Target, a lactamase from the Parcubacteria group (possibly one domain of it): MIITYHGGECLKFSQGDTTLVLNPHDKKSSFGGVRFGANVVAVSLHHPDFNATESITGNPFVIDTPGEYEVGEVGVRGYGILVNYDGEPRYNTIYQIHFEGINIVHLGALQDVDIDPKILGEFGDIDILILPIGGGDVLQVPAAAKLATKLEAHAVIPVHYDKAALTAFLKELDSAAQPLEKFTIKKKDLEALQGEVVVLSA

Starting nanobody: QVQLVESGGGLVQPGGSLRLSCVASGFTSNFWMMNWFRQAPGKEREFVAGVVSPDDETYYADSVKGRFTVSRDDAKNTVYLQMNSLKPEDTGVYYCKRIDFGLNIELWGQGTQVTVSS

In silico complex, binder last:
Amino acid sequence: MIITYHGGECLKFSQGDTTLVLNPHDKKSSFGGVRFGANVVAVSLHHPDFNATESITGNPFVIDTPGEYEVGEVGVRGYGILVNYDGEPRYNTIYQIHFEGINIVHLGALQDVDIDPKILGEFGDIDILILPIGGGDVLQVPAAAKLATKLEAHAVIPVHYDKAALTAFLKELDSAAQPLEKFTIKKKDLEALQGEVVVLSA
Amino acid sequence: QVQLVESGGGLVQPGGSLRLSCVASGFTSNFWMMNWFRQAPGKEREFVAGVVSPDDETYYADSVKGRFTVSRDDAKNTVYLQMNSLKPEDTGVYYCKRIDFGLNIELWGQGTQVTVSS
């Protein structure tokens, strides 16, 4: 499986003929626009920073609400949490994704470390944790680092940040991670990792 | 064609009550948020109260908590804002906003004036 980061909270996951995109940002967003082909698009938040599904080609299946979905080889489970984003209450979906035997959790626009224990209990063994670290309307670095440690994921991918937040996050987790253009991995490679911070270049 | 129509605004004395309605038409999704906002003269629009479907969870700004209640009547496609113990600082234009996840759109109503004055 190949993972690339495109700024904001946007990631692309690919294996063979299957492509999943999370949180494509609109050209109106401060993150700018994106344009990809995909089979599946998942949207954590109804906001231009997350929901540019019209920019995704290939007639994707759109997941934009909590629930359980199975689309080809991609399993998705979504859990809704109210957040305040861009000056108002919004509905943030945490996604748990099963793809290529890999258990991926994307926290979306989470802003509070206190996740409902019923939701936490559904995560199981997290292979890849994706969480915002940039502060403001999302988790701040100290809280994000604490949550990443608490969840005990094999790999941790920070998203939604500026350079200062990334530097602080790496320091908080005592990580020497260098930016990668892509993360190419298999399930067995992740089993050897414990709390490995993976920084992806946008 | 989708539409939001607010009603129920008016002039009321301090301590009085009003009920605002937001009627949604043309929507087919069960997944949405309906948020009430208000704008006082010379001020920015501020969040007041809201509800999310299907969880039916209601949430409130601190300034209105305990005085305002959001409810819904799905048979009428309507969300209500019951405003009790009104104060002069509650004066403003009240807007409903719908975030419809199925249509991937945000829509504002036209607003209804609420004036709390003796």

The nanobody sat against a strand segment of the target running from Glu88 through Pro89 and Arg90 to Tyr91. It also reached the target's Leu82, on a strand, and His46, Asn51 and Thr65, in loops. Both chains are numbered sequentially, without an antibody numbering scheme, and all mutations were in the nanobody. Every structure and binding effect described here was predicted by computation, not measured.

## Mutant 1: K97F

Lys97, in CDR3, formed a salt bridge with the target's Glu88. With phenylalanine in its place, predicted affinity fell sharply, and no reliable complex could be modelled. An aromatic ring cannot replace a positive charge, so the acid was probably left without a partner.

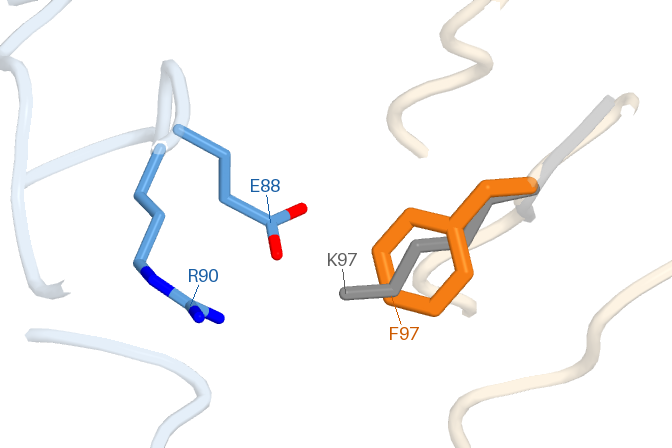
K97F overlaid on the starting pose near target Glu88 and Arg90, with the old side chain in gray, the new one in orange and target residues in blue. Each close-up shows one of several predicted models, with close polar atoms joined by dashes; only those that persist from model to model count as bonds in the text.

## Mutant 2: F101Y and E106S

In CDR3, Phe101 lay against the target's His46, Thr65 and Tyr91, while Glu106 touched His46 and paired with Arg90. Predicted binding was reduced. Tyr101 kept His46 and hydrogen-bonded to the Tyr91 backbone but lost Thr65, and the short, neutral Ser106 gave up the salt bridge. Either loss could have been responsible.

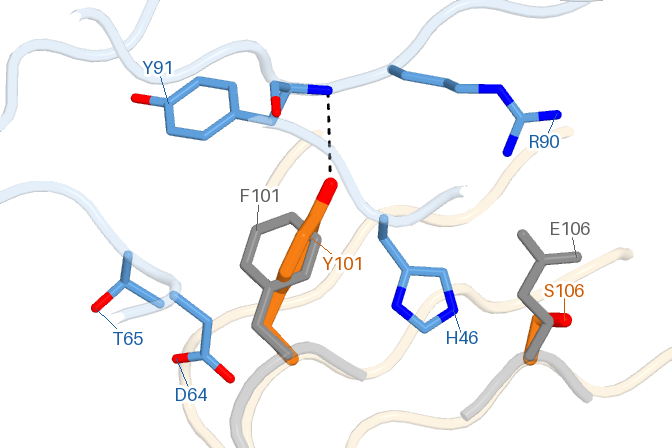
F101Y and E106S with target His46, Asp64, Thr65, Arg90 and Tyr91.

## Mutant 3: K97N

Lys97, the partner of target Glu88, was next changed to asparagine. Predicted affinity was much lower, and the binding mode was uncertain. Asparagine is polar but short and uncharged, which suggested that polarity alone could not satisfy Glu88.

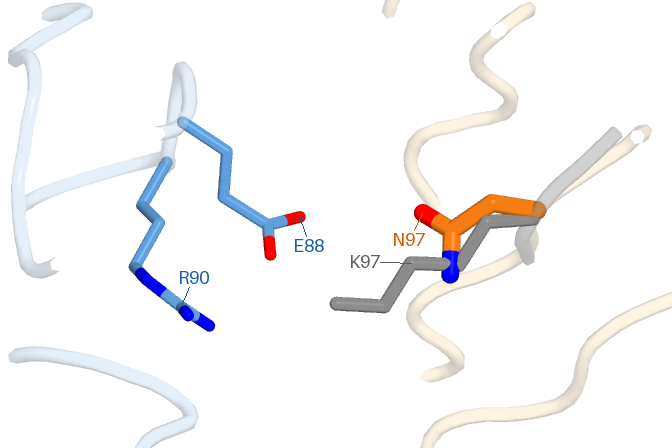
K97N overlaid on the starting pose near target Glu88 and Arg90.

## Mutant 4: F31I and E106L

Phe31, in CDR1, rested on the target's Thr65, and Glu106 contacted His46 and Arg90. Making both aliphatic greatly reduced predicted binding and left no trustworthy model of the complex. Leucine cannot pair with arginine, a plausible cost, but its effect could not be separated from that of Ile31.

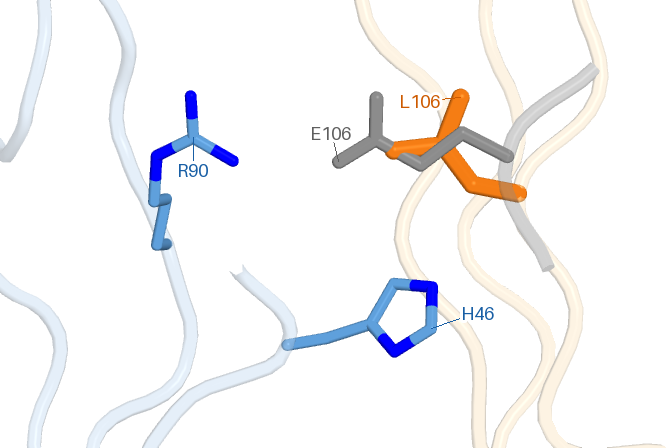
E106L with target His46 and Arg90.

## Mutant 5: E57L and K97R

Glu57, in CDR2, lay against the target's Leu82, and Lys97 paired with Glu88. Predicted binding was essentially unchanged, so the starting design remained the current lead. Leu57 still met Leu82. Arg97 preserved the salt bridge, although it came close to the like-charged target Arg90, and the binder's Glu106 lost hold of Arg90 and His46. Together with the earlier replacements, this pointed to positive charge as the requirement at position 97.

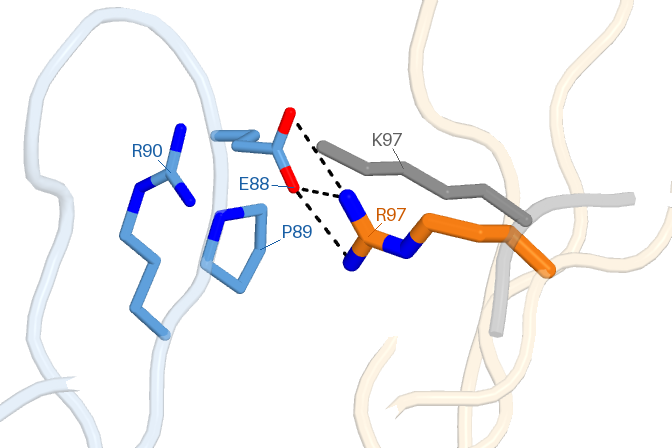
K97R with target Glu88, Pro89 and Arg90.

## Mutant 6: Y59F

Tyr59, in CDR2, covered the target's Leu82 and Pro89. Removing its hydroxyl made predicted affinity fall steeply, and the nanobody could not be placed with confidence. The contacts did not explain this, since the hydroxyl had no identified hydrogen bond to the target.

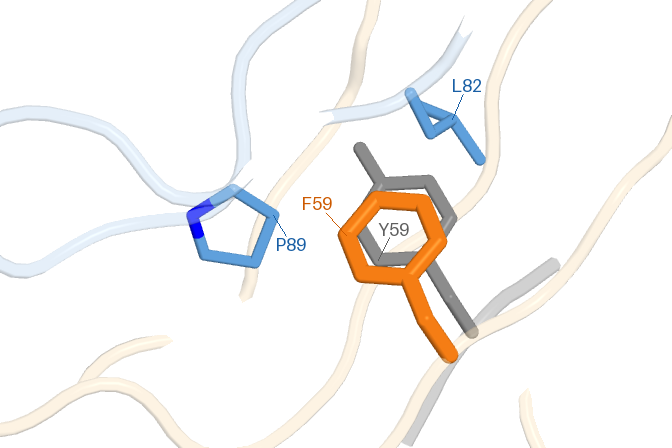
Y59F with target Leu82 and Pro89.

## Mutant 7: F101I and I105K

Phe101 touched the target's His46, Thr65 and Tyr91, whereas its CDR3 neighbor Ile105 only grazed His46. Predicted affinity stayed about level. Ile101 retained Tyr91 alone, and Lys105 found no stable partner. The binder's Glu106 left His46 and Arg90 and approached the like-charged Glu88, while its Val52 gained contact with Leu82. Why these losses cost so little was unclear.

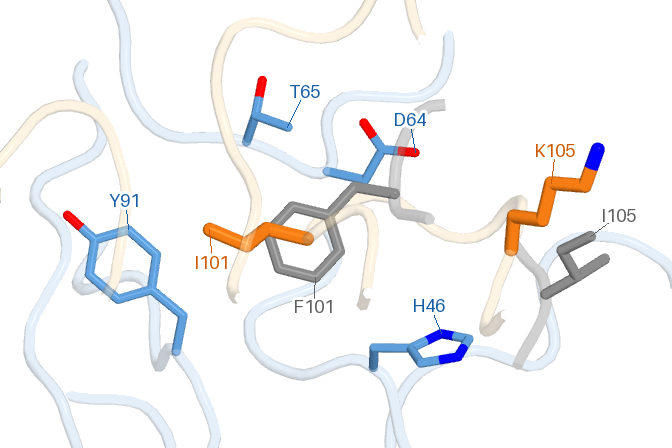
F101I and I105K with target His46, Asp64, Thr65 and Tyr91.

## Mutant 8: F31L and V52I

Phe31 lay on the target's Thr65, and Val52, in CDR2, on Tyr91. With both replaced, predicted affinity was lower. Leu31 kept Thr65, and Ile52 reached Leu82 as well as Tyr91, but the binder's Ile99 and Glu106 both lost His46. A small shift of CDR3 may have outweighed the added contact.

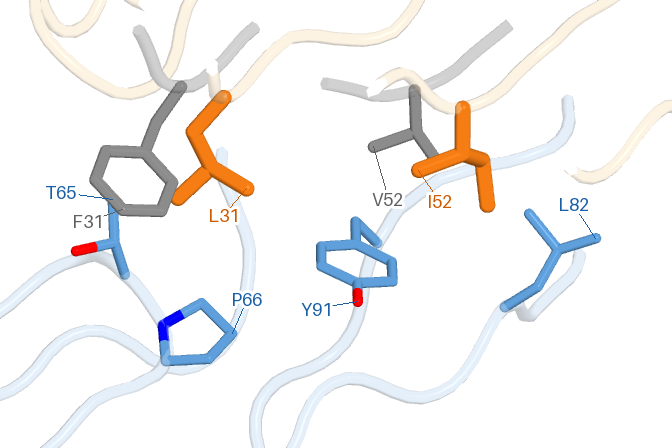
F31L and V52I with target Thr65, Pro66, Leu82 and Tyr91.

## Mutant 9: V52I and I105V

Val52, on the target's Tyr91, was again enlarged, while Ile105, at the fringe of His46, was shortened. Predicted binding was much the same as for the current lead. Both new residues reproduced the old contacts. Isoleucine thus seemed tolerable at position 52, casting some suspicion on F31L, or on the combination, in the previous mutant.

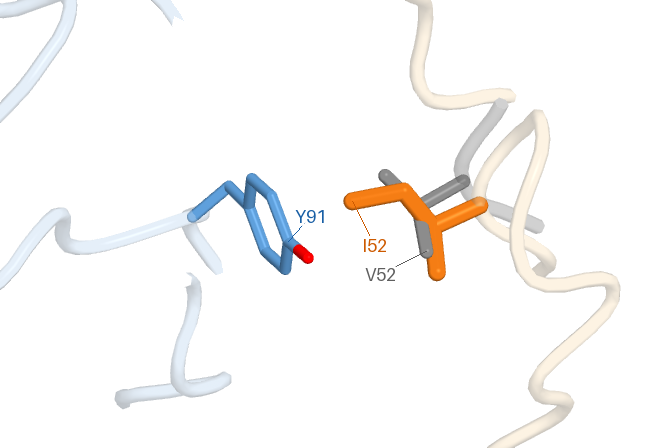
V52I with target Tyr91.

## Mutant 10: P54F

Pro54, in CDR2, had no persistent contact with the target. When it became phenylalanine, predicted affinity rose substantially, and this mutant became the current lead. The new ring lay against the target's Pro66 and Tyr91, although the binder's Glu106 lost its contact with His46. Aromatic rings fit well against both proline and tyrosine, so the gain probably came from covering unused nonpolar surface.

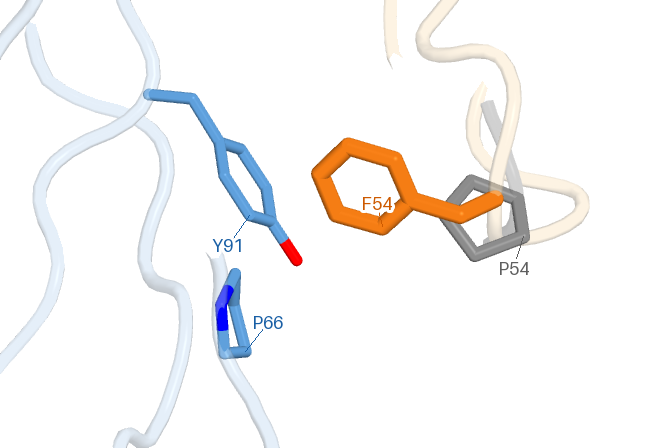
P54F with target Pro66 and Tyr91.

## Mutant 11: F54A and D55G

In the current lead, Phe54 covered the target's Pro66 and Tyr91, and the adjacent Asp55 hydrogen-bonded to Tyr91. Truncating both reduced predicted binding. Neither small residue held the target, and the binder's Asn35 lost a hydrogen bond to the Pro89 backbone. Phe31 picked up Pro66 and Tyr91, and Glu106 regained His46, but these contacts apparently could not make up for the two side chains.

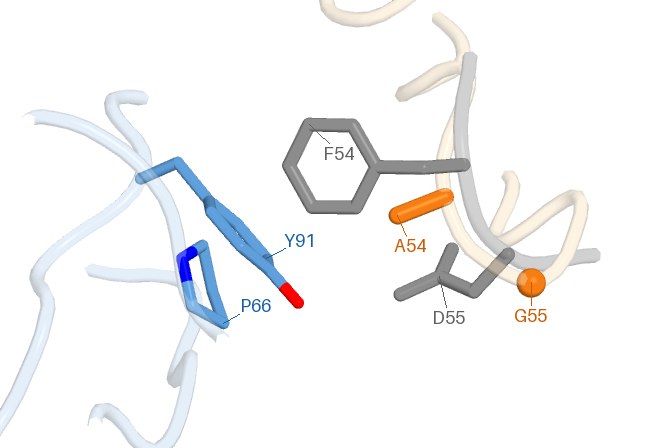
F54A and D55G with target Pro66 and Tyr91.

## Mutant 12: E57L and F101W

Glu57 lay against the target's Leu82, and Phe101 now touched His46 and Thr65. Predicted binding was improved, and both mutations were carried forward in the current lead. Leu57 offered Leu82 a nonpolar partner. Trp101 fitted against His46, Asp64 and Tyr91, with hydrogen bonds to His46 and the Asp64 backbone, and the binder's Phe54 gained Thr65. The indole, which combines a broad face with a hydrogen-bond donor, was the likelier contributor, though neither mutation was tested alone.

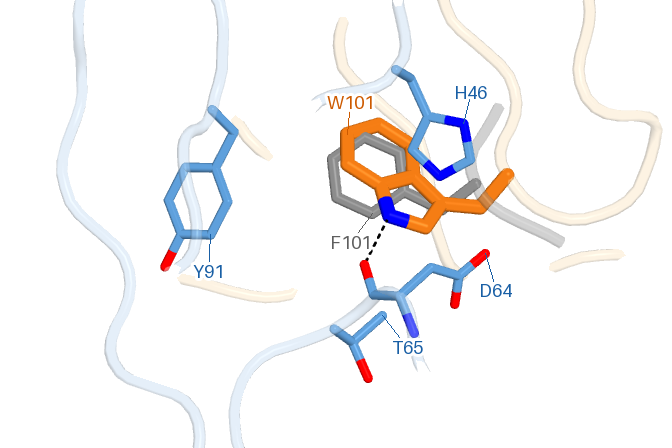
F101W with target His46, Asp64, Thr65 and Tyr91.

## Mutant 13: I99T and G102E

Within CDR3, Ile99 leaned on the target's His46, and Gly102 had no lasting target contact. Predicted affinity fell. Thr99 still touched His46 and Glu102 engaged nothing, but two neighboring hydrogen bonds disappeared, from Trp101 to target His46 and from Asn104 to the backbone of target Asn51. Losing either the flexible glycine or the nonpolar bulk of isoleucine may have reshaped the loop.

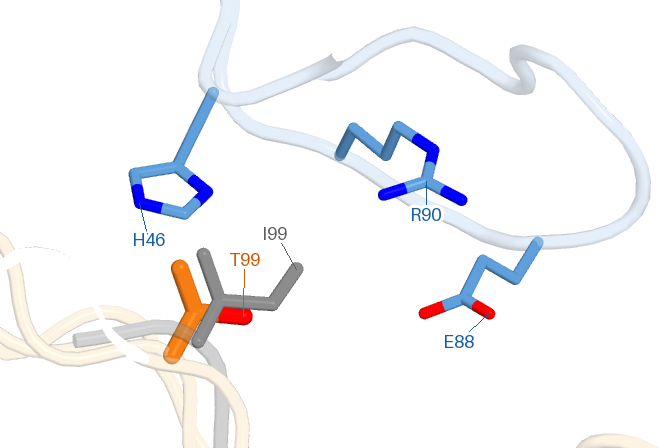
I99T with target His46, Glu88 and Arg90.

## Mutant 14: F31H and Y59F

Phe31 still rested on the target's Thr65, and Tyr59 on Leu82 and Pro89. This pair left predicted binding about unchanged and was not carried forward. His31 and Phe59 kept the same contacts. The hydroxyl at position 59 was therefore not always needed, despite mutant 6. The contacts added since then may have steadied the complex, or His31 may have compensated.

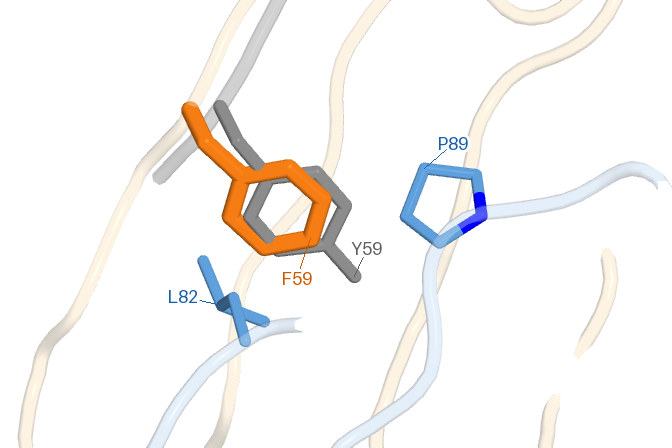
Y59F with target Leu82 and Pro89.

## Mutant 15: F31N and N104Y

Phe31 contacted the target's Thr65, while Asn104, in CDR3, hydrogen-bonded to His46 and Asn51. Predicted affinity was higher, and the mutant became the current lead. Asn31 only brushed Thr65. Tyr104 gave up the old hydrogen bonds but spread across His46, Asn51, the helix residue Thr53 and Asp64, forming a new hydrogen bond to Asp64. That wider coverage was the more plausible cause, although the two mutations were not separated.

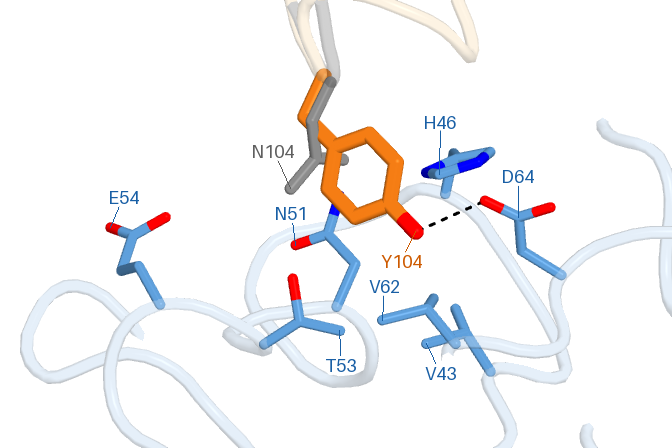
N104Y with target Val43, His46, Asn51, Thr53, Glu54, Val62 and Asp64.

## The best design and what the target favors

Mutant 15 was the best design overall. It carried F31N, P54F, E57L, F101W and N104Y, had a confidently modelled interface, and was far higher in predicted affinity than the starting nanobody.

Final sequence: QVQLVESGGGLVQPGGSLRLSCVASGFTSNNWMMNWFRQAPGKEREFVAGVVSFDDLTYYADSVKGRFTVSRDDAKNTVYLQMNSLKPEDTGVYYCKRIDWGLYIELWGQGTQVTVSS

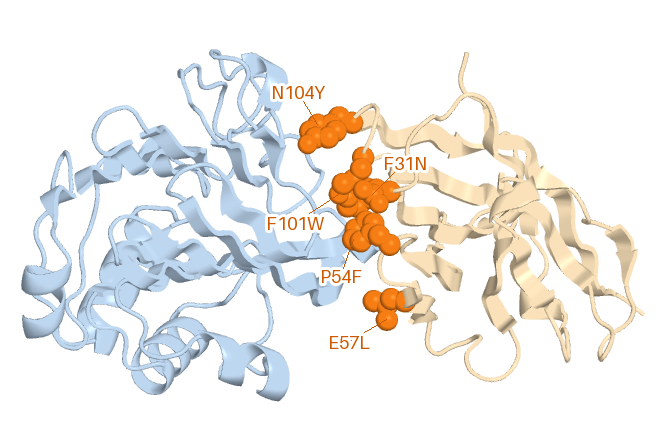
The final complex, with the target in pale blue, the binder in pale orange and the side chains that differ from the start as orange spheres.

The predictions favored large aromatic side chains against the target's loops. The clearest case was phenylalanine at binder position 54, covering target Thr65, Pro66 and Tyr91. Tryptophan at 101 and tyrosine at 104, each introduced alongside another mutation, added both ring surface and hydrogen bonds around target His46 and Asp64.

Along the strands, the predictions favored a positive charge at binder position 97 to pair with target Glu88, with lysine retained and arginine apparently tolerated. The binder's Met33, Phe37, Phe47, Val52, Leu57 and Tyr59 supplied largely nonpolar cover from target Leu82 to Tyr91. Its Asn35 and Asp55 hydrogen-bonded to the Pro89 backbone and Tyr91, respectively. Glu106 paired with target Arg90, though that bridge was sometimes lost without a predicted penalty.

The predictions argued most strongly against a neutral residue at position 97. They also disfavored truncating positions 54 and 55 together and introducing Thr99 with Glu102. Both mutants with a neutral residue at 106 had lower predicted affinity, though each carried a second mutation. Tyrosine was the safer choice at 59, while positions 31 and 105 appeared more open to change.